# Antibody substitutions against a DUF2283 domain protein

The starting design is an antibody Fv whose heavy chain (HC) and light chain (LC) both rest against a DUF2283 domain-containing protein from a Chloroflexota bacterium. All structures and outcomes here are computed, not measured.

Target: MMLIEYDPEADALYIRLTKDESGHGEVSHTRELDEQRRVDIGEADEVIGVEILWASQGFTLAGLPQRREIGEALNSLGTFASVS

Starting design: VH: EVQLQESGAELMKPGASVKISCKATGYTFTADDIEWIKQRPGHSLEWIGEIDPKDGKAYYNEKVKGKVTFTADASSNTAYMQLSSLTSEDSAVYYCARESAYGIYWGQGTTLTVSS VL: DIELTQSPATLSVTPGDSVSLSCRASQSVLNQLHWYQQKSHESPRLLIKYAKTLASGIPSRFSGSGSGTDFTLSINSVETEDFGVYFCQQDLVSPYTFGGGTKLDIK

This is the structural model for those sequences.
Amino acid sequence: MMLIEYDPEADALYIRLTKDESGHGEVSHTRELDEQRRVDIGEADEVIGVEILWASQGFTLAGLPQRREIGEALNSLGTFASVS
Amino acid sequence: EVQLQESGAELMKPGASVKISCKATGYTFTADDIEWIKQRPGHSLEWIGEIDPKDGKAYYNEKVKGKVTFTADASSNTAYMQLSSLTSEDSAVYYCARESAYGIYWGQGTTLTVSS
Amino acid sequence: DIELTQSPATLSVTPGDSVSLSCRASQSVLNQLHWYQQKSHESPRLLIKYAKTLASGIPSRFSGSGSGTDFTLSINSVETEDFGVYFCQQDLVSPYTFGGGTKLDIK
Repeated sequence: MMLIEYDPEADALYIRLTKDESGHGEVSHTRELDEQRRVDIGEADEVIGVEILWASQGFTLAGLPQRREIGEALNSLGTFASVS
Repeated sequence: EVQLQESGAELMKPGASVKISCKATGYTFTADDIEWIKQRPGHSLEWIGEIDPKDGKAYYNEKVKGKVTFTADASSNTAYMQLSSLTSEDSAVYYCARESAYGIYWGQGTTLTVSS
Repeated sequence: DIELTQSPATLSVTPGDSVSLSCRASQSVLNQLHWYQQKSHESPRLLIKYAKTLASGIPSRFSGSGSGTDFTLSINSVETEDFGVYFCQQDLVSPYTFGGGTKLDIK
């Protein structure tokens, strides 16, 4: 299950793609997809998570790793707090 | 500058197969997914599915399972949609579209008429 | 599948009128809702992306509002080139879906 967090002060959405419940998946480096979207990469070249800046103003899922799974997760979890 | 040029109109008989092409220019063909959308006369738009031209992975609307096949040819910057076992329900305009982070760009549409 | 219900089905107006078109989603699509204009025998044209953001080259008389399940496209002072059909579309969850459309007719 993906962990989805929204920081209202930063207007940033974070989507954790790892299934490690310990939360110890460590970010090795970050790849910038564009000015709004960043992908955190682990040491084994695995995707750790995706950060979306100023998320309340709209964002695309196009080109995100696991785009379809992210969409399903946002849809499934949209009832518990919304992205705002 | 970005252009998606679709193949010309098709008149087909029931039971036949057809392959519609979508040639891309003005951007890196493998950078963005190609979407396919159907519009029957008097009906709304219906998403058929998409293909990632980088690896050829295709995702289909469940409603068209077994009806359509997507392919992409990076050497010619062209995506294809094949429809099989045509019926009158397949008569429609078919659009290809490029989905990017900044929006979606549409081809001009291909009219398919299936008539006995 | 997420169903998008547009209303009204048809609006007949005189140039200069201001109008609002509704799109309601059967479940939340967050802000992943887009508006298109389609004129007769043409491809759809993106007007509004992510509920509220005006697409490049689109006149400022177009605006969008809403989030979640209820969305509105507004046209302030309709011009003759605005007549056509308007669709909403969601791309949060596959299959991506379109509304049934609102036809904007000249009175």

Numbering is sequential along each chain. Binder residues are marked HC or LC, and unmarked residues belong to the target.

HC Asp33 and HC Glu50 form salt bridges with Arg68, and HC Tyr59 lies against it. Neighbouring Arg67 meets HC Glu99, LC Asp91 and LC Tyr96. LC Tyr50 covers the Gly58–Thr60 loop, while LC Leu30 and LC Leu92 nestle against helical Leu74. Each mutant is built from and compared with the incumbent, the best design so far.

## LC p.Asn31Asp and LC p.Ser94Pro

Is this mutant predicted to be a stronger binder?

Result: No, a weaker one. LC Asn31 hydrogen-bonds to the Ala55 backbone, whereas aspartate, lacking a side-chain donor, only grazes Ser56 and Gly58. LC Pro94 reaches Arg68, which serine did not, and HC Tyr59 gains a hydrogen bond there. The lost backbone bond may outweigh these gains, but neither substitution is tested alone.

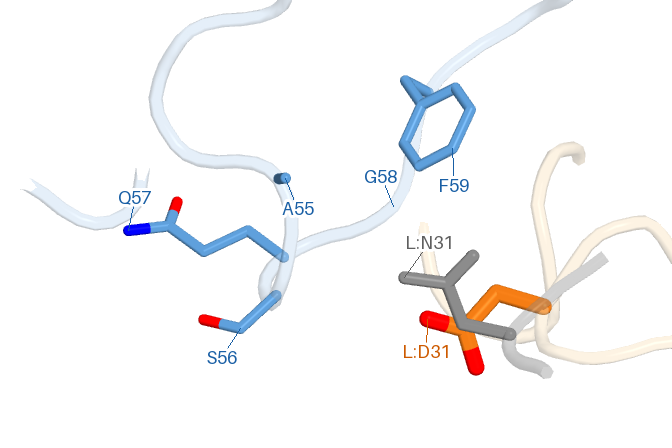
LC p.Asn31Asp beside Ala55 through Phe59, with the old side chain gray, the new one orange and target residues blue. Each close-up shows one of several predicted models, with close polar atoms joined by dashes; the text follows the consensus of the predictions, so the two can differ.

## HC p.Tyr59Met

What affinity change is expected for this mutant?

Result: A decrease. Methionine still touches Arg68, but HC Glu99 loses contact with Ala62. A flat aromatic ring probably supports arginine's guanidinium group better than a flexible chain does.

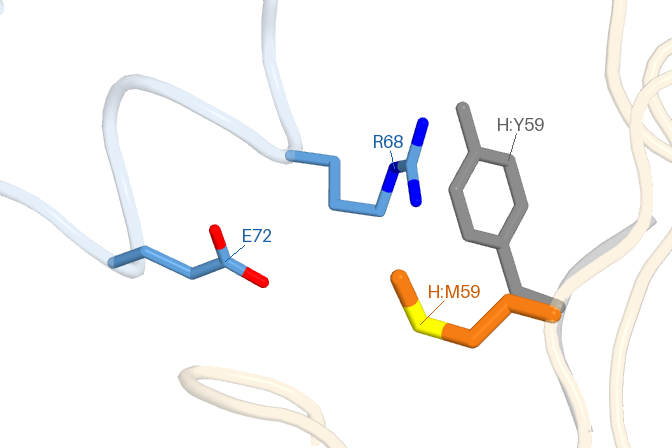
HC p.Tyr59Met near Arg68 and Glu72, with the old binder laid onto the new pose.

## LC p.Tyr50Phe

Does this substitution improve the modelled fit to the target?

Result: Yes, predicted binding improves, and the mutant becomes the incumbent. Phenylalanine covers Gly58, Phe59 and Thr60 as tyrosine did, suggesting that this loop needs no hydroxyl on the ring. Meanwhile, the LC Ser28 backbone replaces LC Gln27 in hydrogen-bonding to Asn75.

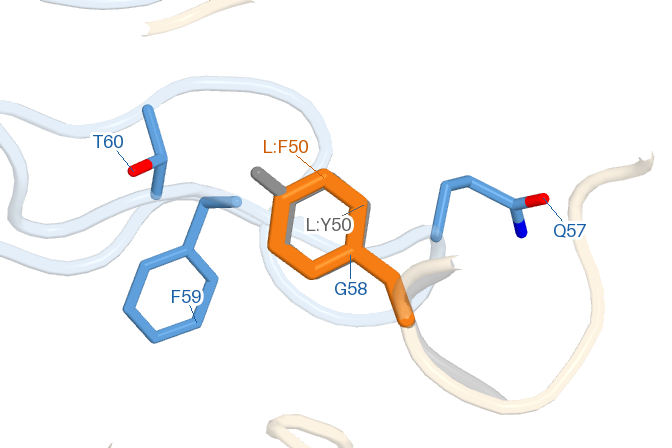
LC p.Tyr50Phe beside Gln57, Gly58, Phe59 and Thr60.

## LC p.Tyr96Phe

Is this substitution predicted to strengthen or weaken the complex?

Result: Neither, so the incumbent stays. Tyrosine's hydrogen bond to Arg67 gives way to packing by phenylalanine, and HC Asp33 loses its salt bridge to Arg68. The ring alone seems able to do much of the work.

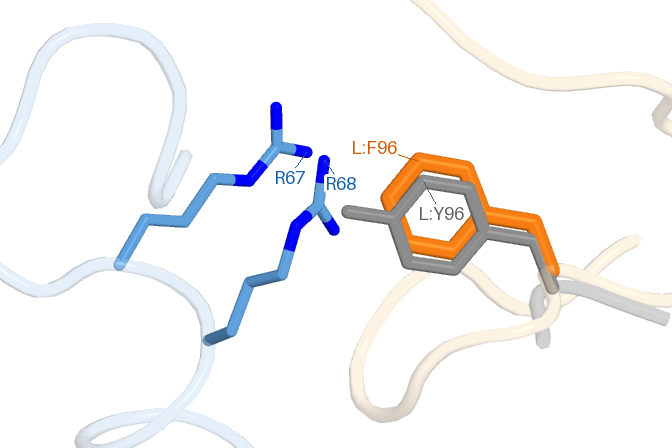
LC p.Tyr96Phe beside Arg67 and Arg68.

## LC p.Tyr96Leu

Would this substitution hurt the binder's modelled grip?

Result: Yes, it would weaken it. Where tyrosine bonds to Arg67, leucine makes no lasting contact, and LC Asn31 slips off Gly58. Since phenylalanine is tolerated, the position probably needs an aromatic ring's reach and flat face.

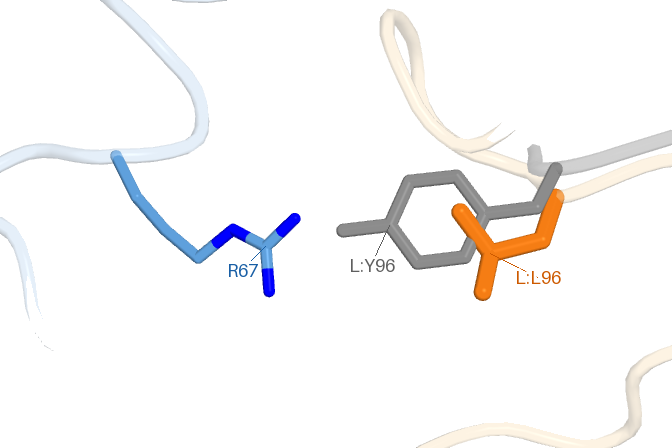
LC p.Tyr96Leu near Arg67.

## LC p.Leu30Arg

Would this substitution be a step backward in predicted binding?

Result: Yes, a large one. Leucine sits against Leu74, Thr79 and Phe80, but the arginine mutant cannot be placed reliably, so its contacts are unknown. A long, charged side chain is probably a poor match for this largely hydrophobic patch.

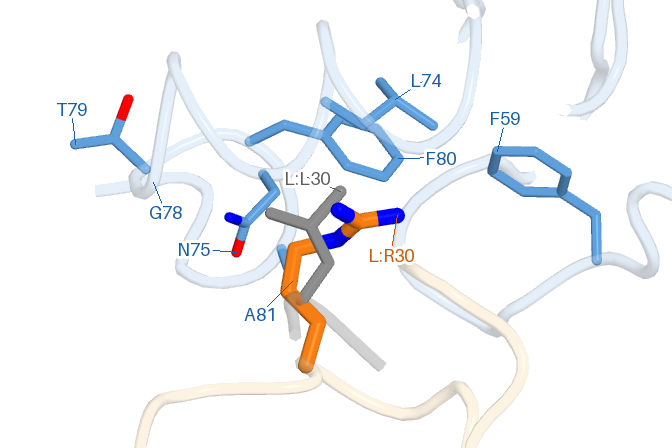
LC p.Leu30Arg near Leu74, Thr79 and Phe80.

## HC p.Tyr59Lys

Is this mutant predicted to bind more strongly?

Result: No, far more weakly. Tyrosine lies against Arg68, while lysine leaves the binding arrangement uncertain. Like methionine it lacks the ring, and its positive charge may also repel the arginine.

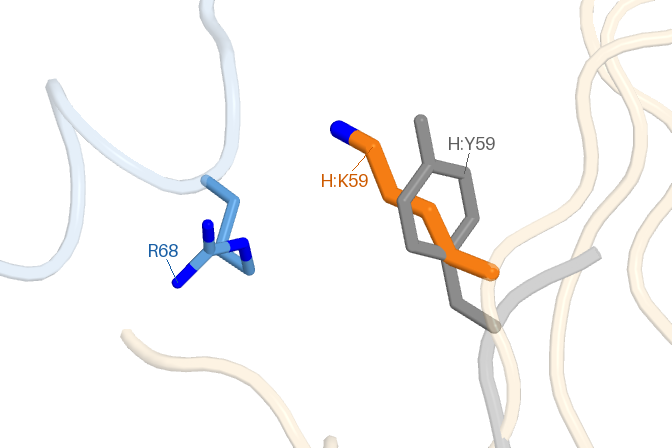
HC p.Tyr59Lys near Arg68.

## HC p.Ser100Asp

How is affinity expected to change with this substitution?

Result: It increases, and this mutant is the new incumbent. Serine and aspartate both merely brush Thr60 and Ala62. The gains lie elsewhere, in hydrogen bonds from HC Tyr59 to Arg68 and from HC Glu99 to Thr60. Aspartate may act indirectly, by settling its loop or adding negative charge opposite an arginine-bearing surface.

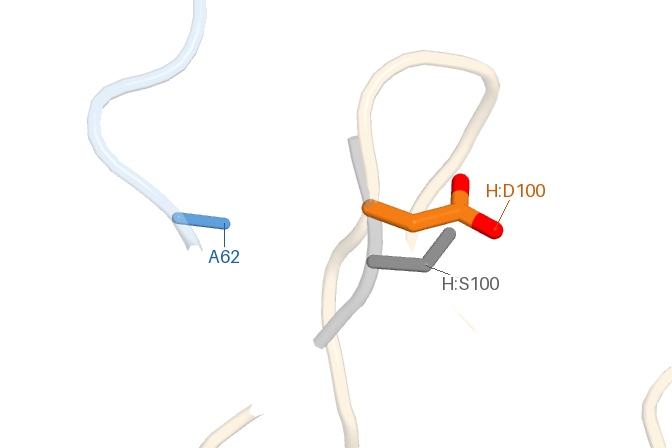
HC p.Ser100Asp near Ala62.

## HC p.Asp100Arg

Does this substitution improve complementarity in the model?

Result: No, predicted binding worsens. Arginine loses even aspartate's faint contact with Thr60 and Ala62. Hydrogen bonds also vanish between HC Tyr59 and Arg68, LC Ser28 and Gly78, and LC Asn31 and Ala55. A preference for negative charge would fit all the residues tried here, though bulk may matter too.

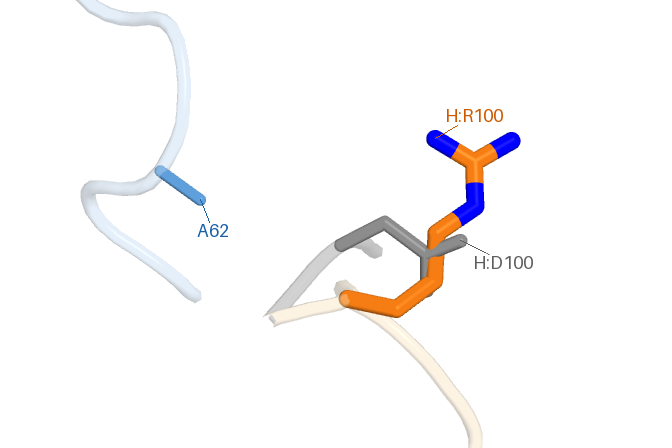
HC p.Asp100Arg near Ala62.

## HC p.Asp33Thr and LC p.Val93Pro

Does this pair strengthen or weaken the modelled complex?

Result: It weakens it. HC Thr33 gives up the Arg68 salt bridge and only skims Arg67. LC Pro93 keeps valine's contact with Asn75 but not with Glu72. New hydrogen bonds from HC Asp32 to Gly63 and LC Ser94 to Glu72 apparently fail to compensate, as HC Tyr59 and LC Ser28 lose bonds to Arg68 and Asn75, respectively. Either substitution could be responsible.

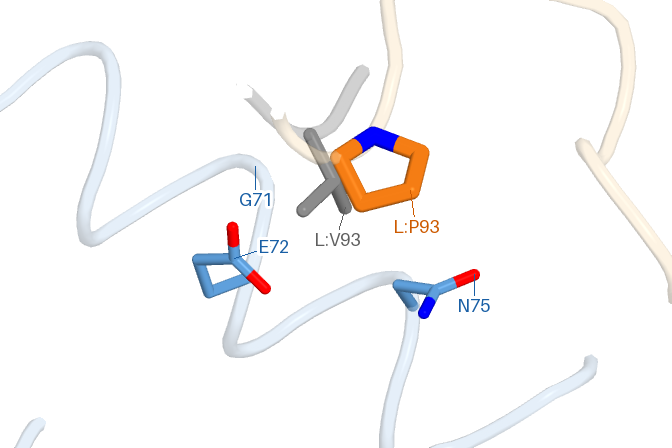
LC p.Val93Pro beside Gly71, Glu72 and Asn75.

## HC p.Asp32Glu and HC p.Asp33Asn

Would this pair hurt the binder's predicted hold?

Result: No, it should stay about level, and the incumbent remains. HC Glu32, like aspartate, hardly reaches Ala62 and Gly63. HC Asn33 drops the Arg68 salt bridge, HC Tyr59 its hydrogen bond, and HC Glu99 its salt bridge to Arg67. LC Ser94 gains a hydrogen bond to Arg68, but the contacts do not fully explain why these losses are tolerated.

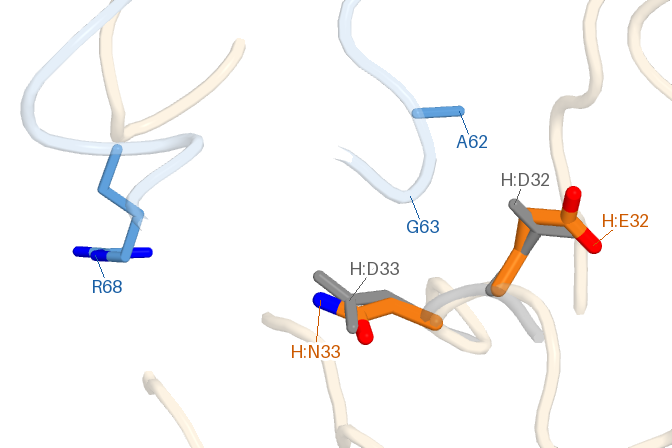
HC p.Asp32Glu and HC p.Asp33Asn near Ala62, Gly63 and Arg68.

## HC p.Asp32Ser and LC p.Ser94Thr

Would this pair be a step backward in the predictions?

Result: No, a step forward, and the mutant becomes the incumbent. HC Ser32 stays at the fringe of Ala62 and Gly63, like aspartate. LC Thr94 rests against Arg68, where serine had no stable contact. Its extra methyl group may help, but the credit cannot be divided, and proline made a similar contact in a mutant that fared worse.

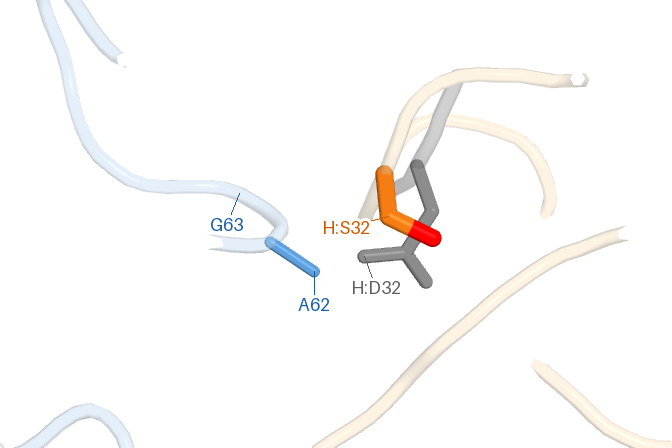
HC p.Asp32Ser near Ala62 and Gly63.

## LC p.Gln32His and LC p.Tyr96Gly

Is this mutant expected to be a stronger binder?

Result: No, a weaker one. LC His32 touches Phe59 without glutamine's hydrogen bond to its backbone, and LC Gly96 abandons Arg67. HC Glu50 gains a salt bridge to Arg67 and LC Asn31 a bond to Ser56, but packing at Gly58 and Glu72 is lost. Removing the ring plausibly hurts, as with leucine, although histidine may contribute.

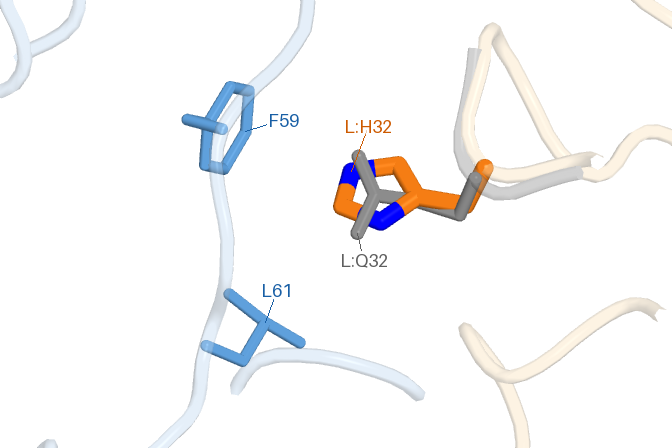
LC p.Gln32His beside Phe59 and Leu61.

## HC p.Asp33Leu

What is the expected effect on affinity?

Result: A decrease. Leucine cannot form the Arg68 salt bridge and finds no other lasting contact. HC Tyr59 loses its hydrogen bond to Arg68, and LC Val93 leaves Glu72. Since asparagine was tolerated alongside HC Glu32, a hydrophobic group in these polar surroundings may matter as much as the missing charge.

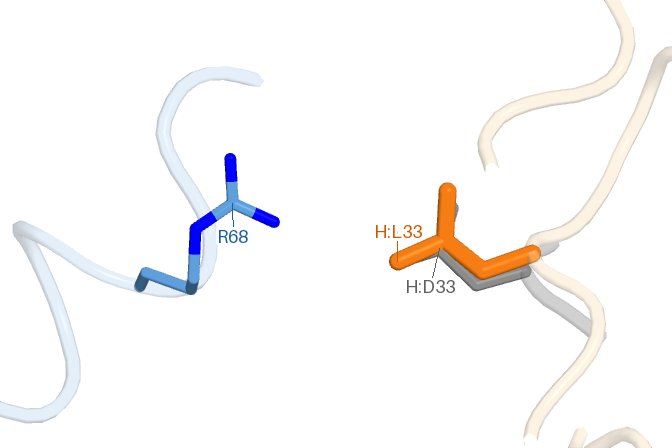
HC p.Asp33Leu near Arg68.

## LC p.Ser28Val and LC p.Leu92Gly

Does this pair improve the modelled fit?

Result: No, predicted binding worsens. LC Val28 still touches Gly78 but lacks the hydrogen bonds that the serine residue makes to Gly78 and Asn75. Leucine at LC position 92 covers Gly71, Leu74 and Asn75, whereas glycine only grazes Leu61, Gly71 and Glu72. Both losses could matter, despite a new salt bridge from HC Asp33 to Arg67.

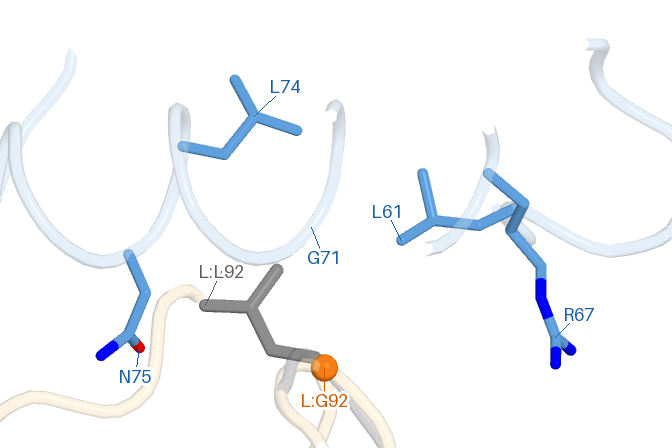
LC p.Leu92Gly near Leu61, Arg67, Gly71, Leu74 and Asn75.

## The resulting design

The best design carries LC p.Tyr50Phe, HC p.Ser100Asp, HC p.Asp32Ser and LC p.Ser94Thr. It is predicted to bind far better than the start, with a confidently modelled interface.

Final design: VH: EVQLQESGAELMKPGASVKISCKATGYTFTASDIEWIKQRPGHSLEWIGEIDPKDGKAYYNEKVKGKVTFTADASSNTAYMQLSSLTSEDSAVYYCAREDAYGIYWGQGTTLTVSS VL: DIELTQSPATLSVTPGDSVSLSCRASQSVLNQLHWYQQKSHESPRLLIKFAKTLASGIPSRFSGSGSGTDFTLSINSVETEDFGVYFCQQDLVTPYTFGGGTKLDIK

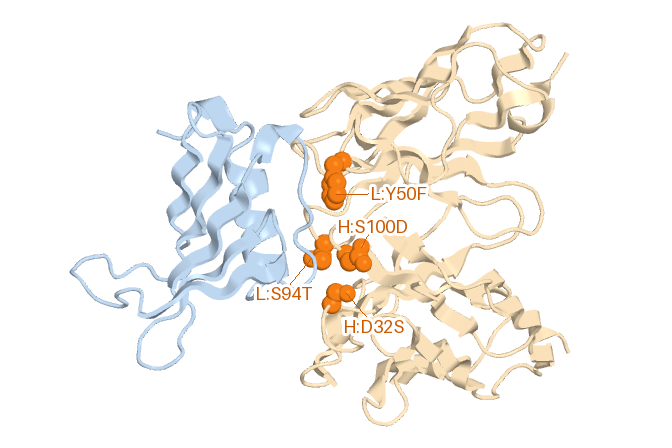
The whole final complex, with the target pale blue, the binder pale orange and side chains that differ from the start as orange spheres.

## What this target wants

Around Arg67 and Arg68, the predictions favor aromatic rings and acidic partners: tyrosine at HC 59, tyrosine or phenylalanine at LC 96, and salt bridges from HC Asp33 and HC Glu50. The HC Asp33 bridge is sometimes dispensable, and HC Glu50 is never varied. Aspartate is favored at HC 100, and HC Ser32 and LC Thr94 are favored as a pair.

Elsewhere, they favor hydrophobic cover, with phenylalanine at LC 50 over Gly58–Thr60 and leucine at LC 30 against Leu74, Thr79 and Phe80. Evidence from paired substitutions also supports keeping LC Leu92 and LC Val93 on the helix, and LC Ser28, LC Asn31 and LC Gln32 bonded to the target's backbone.

The predictions disfavor positive charge at HC 59, HC 100 and LC 30, leucine at HC 33, and the loss of either aromatic ring beside the target's arginines.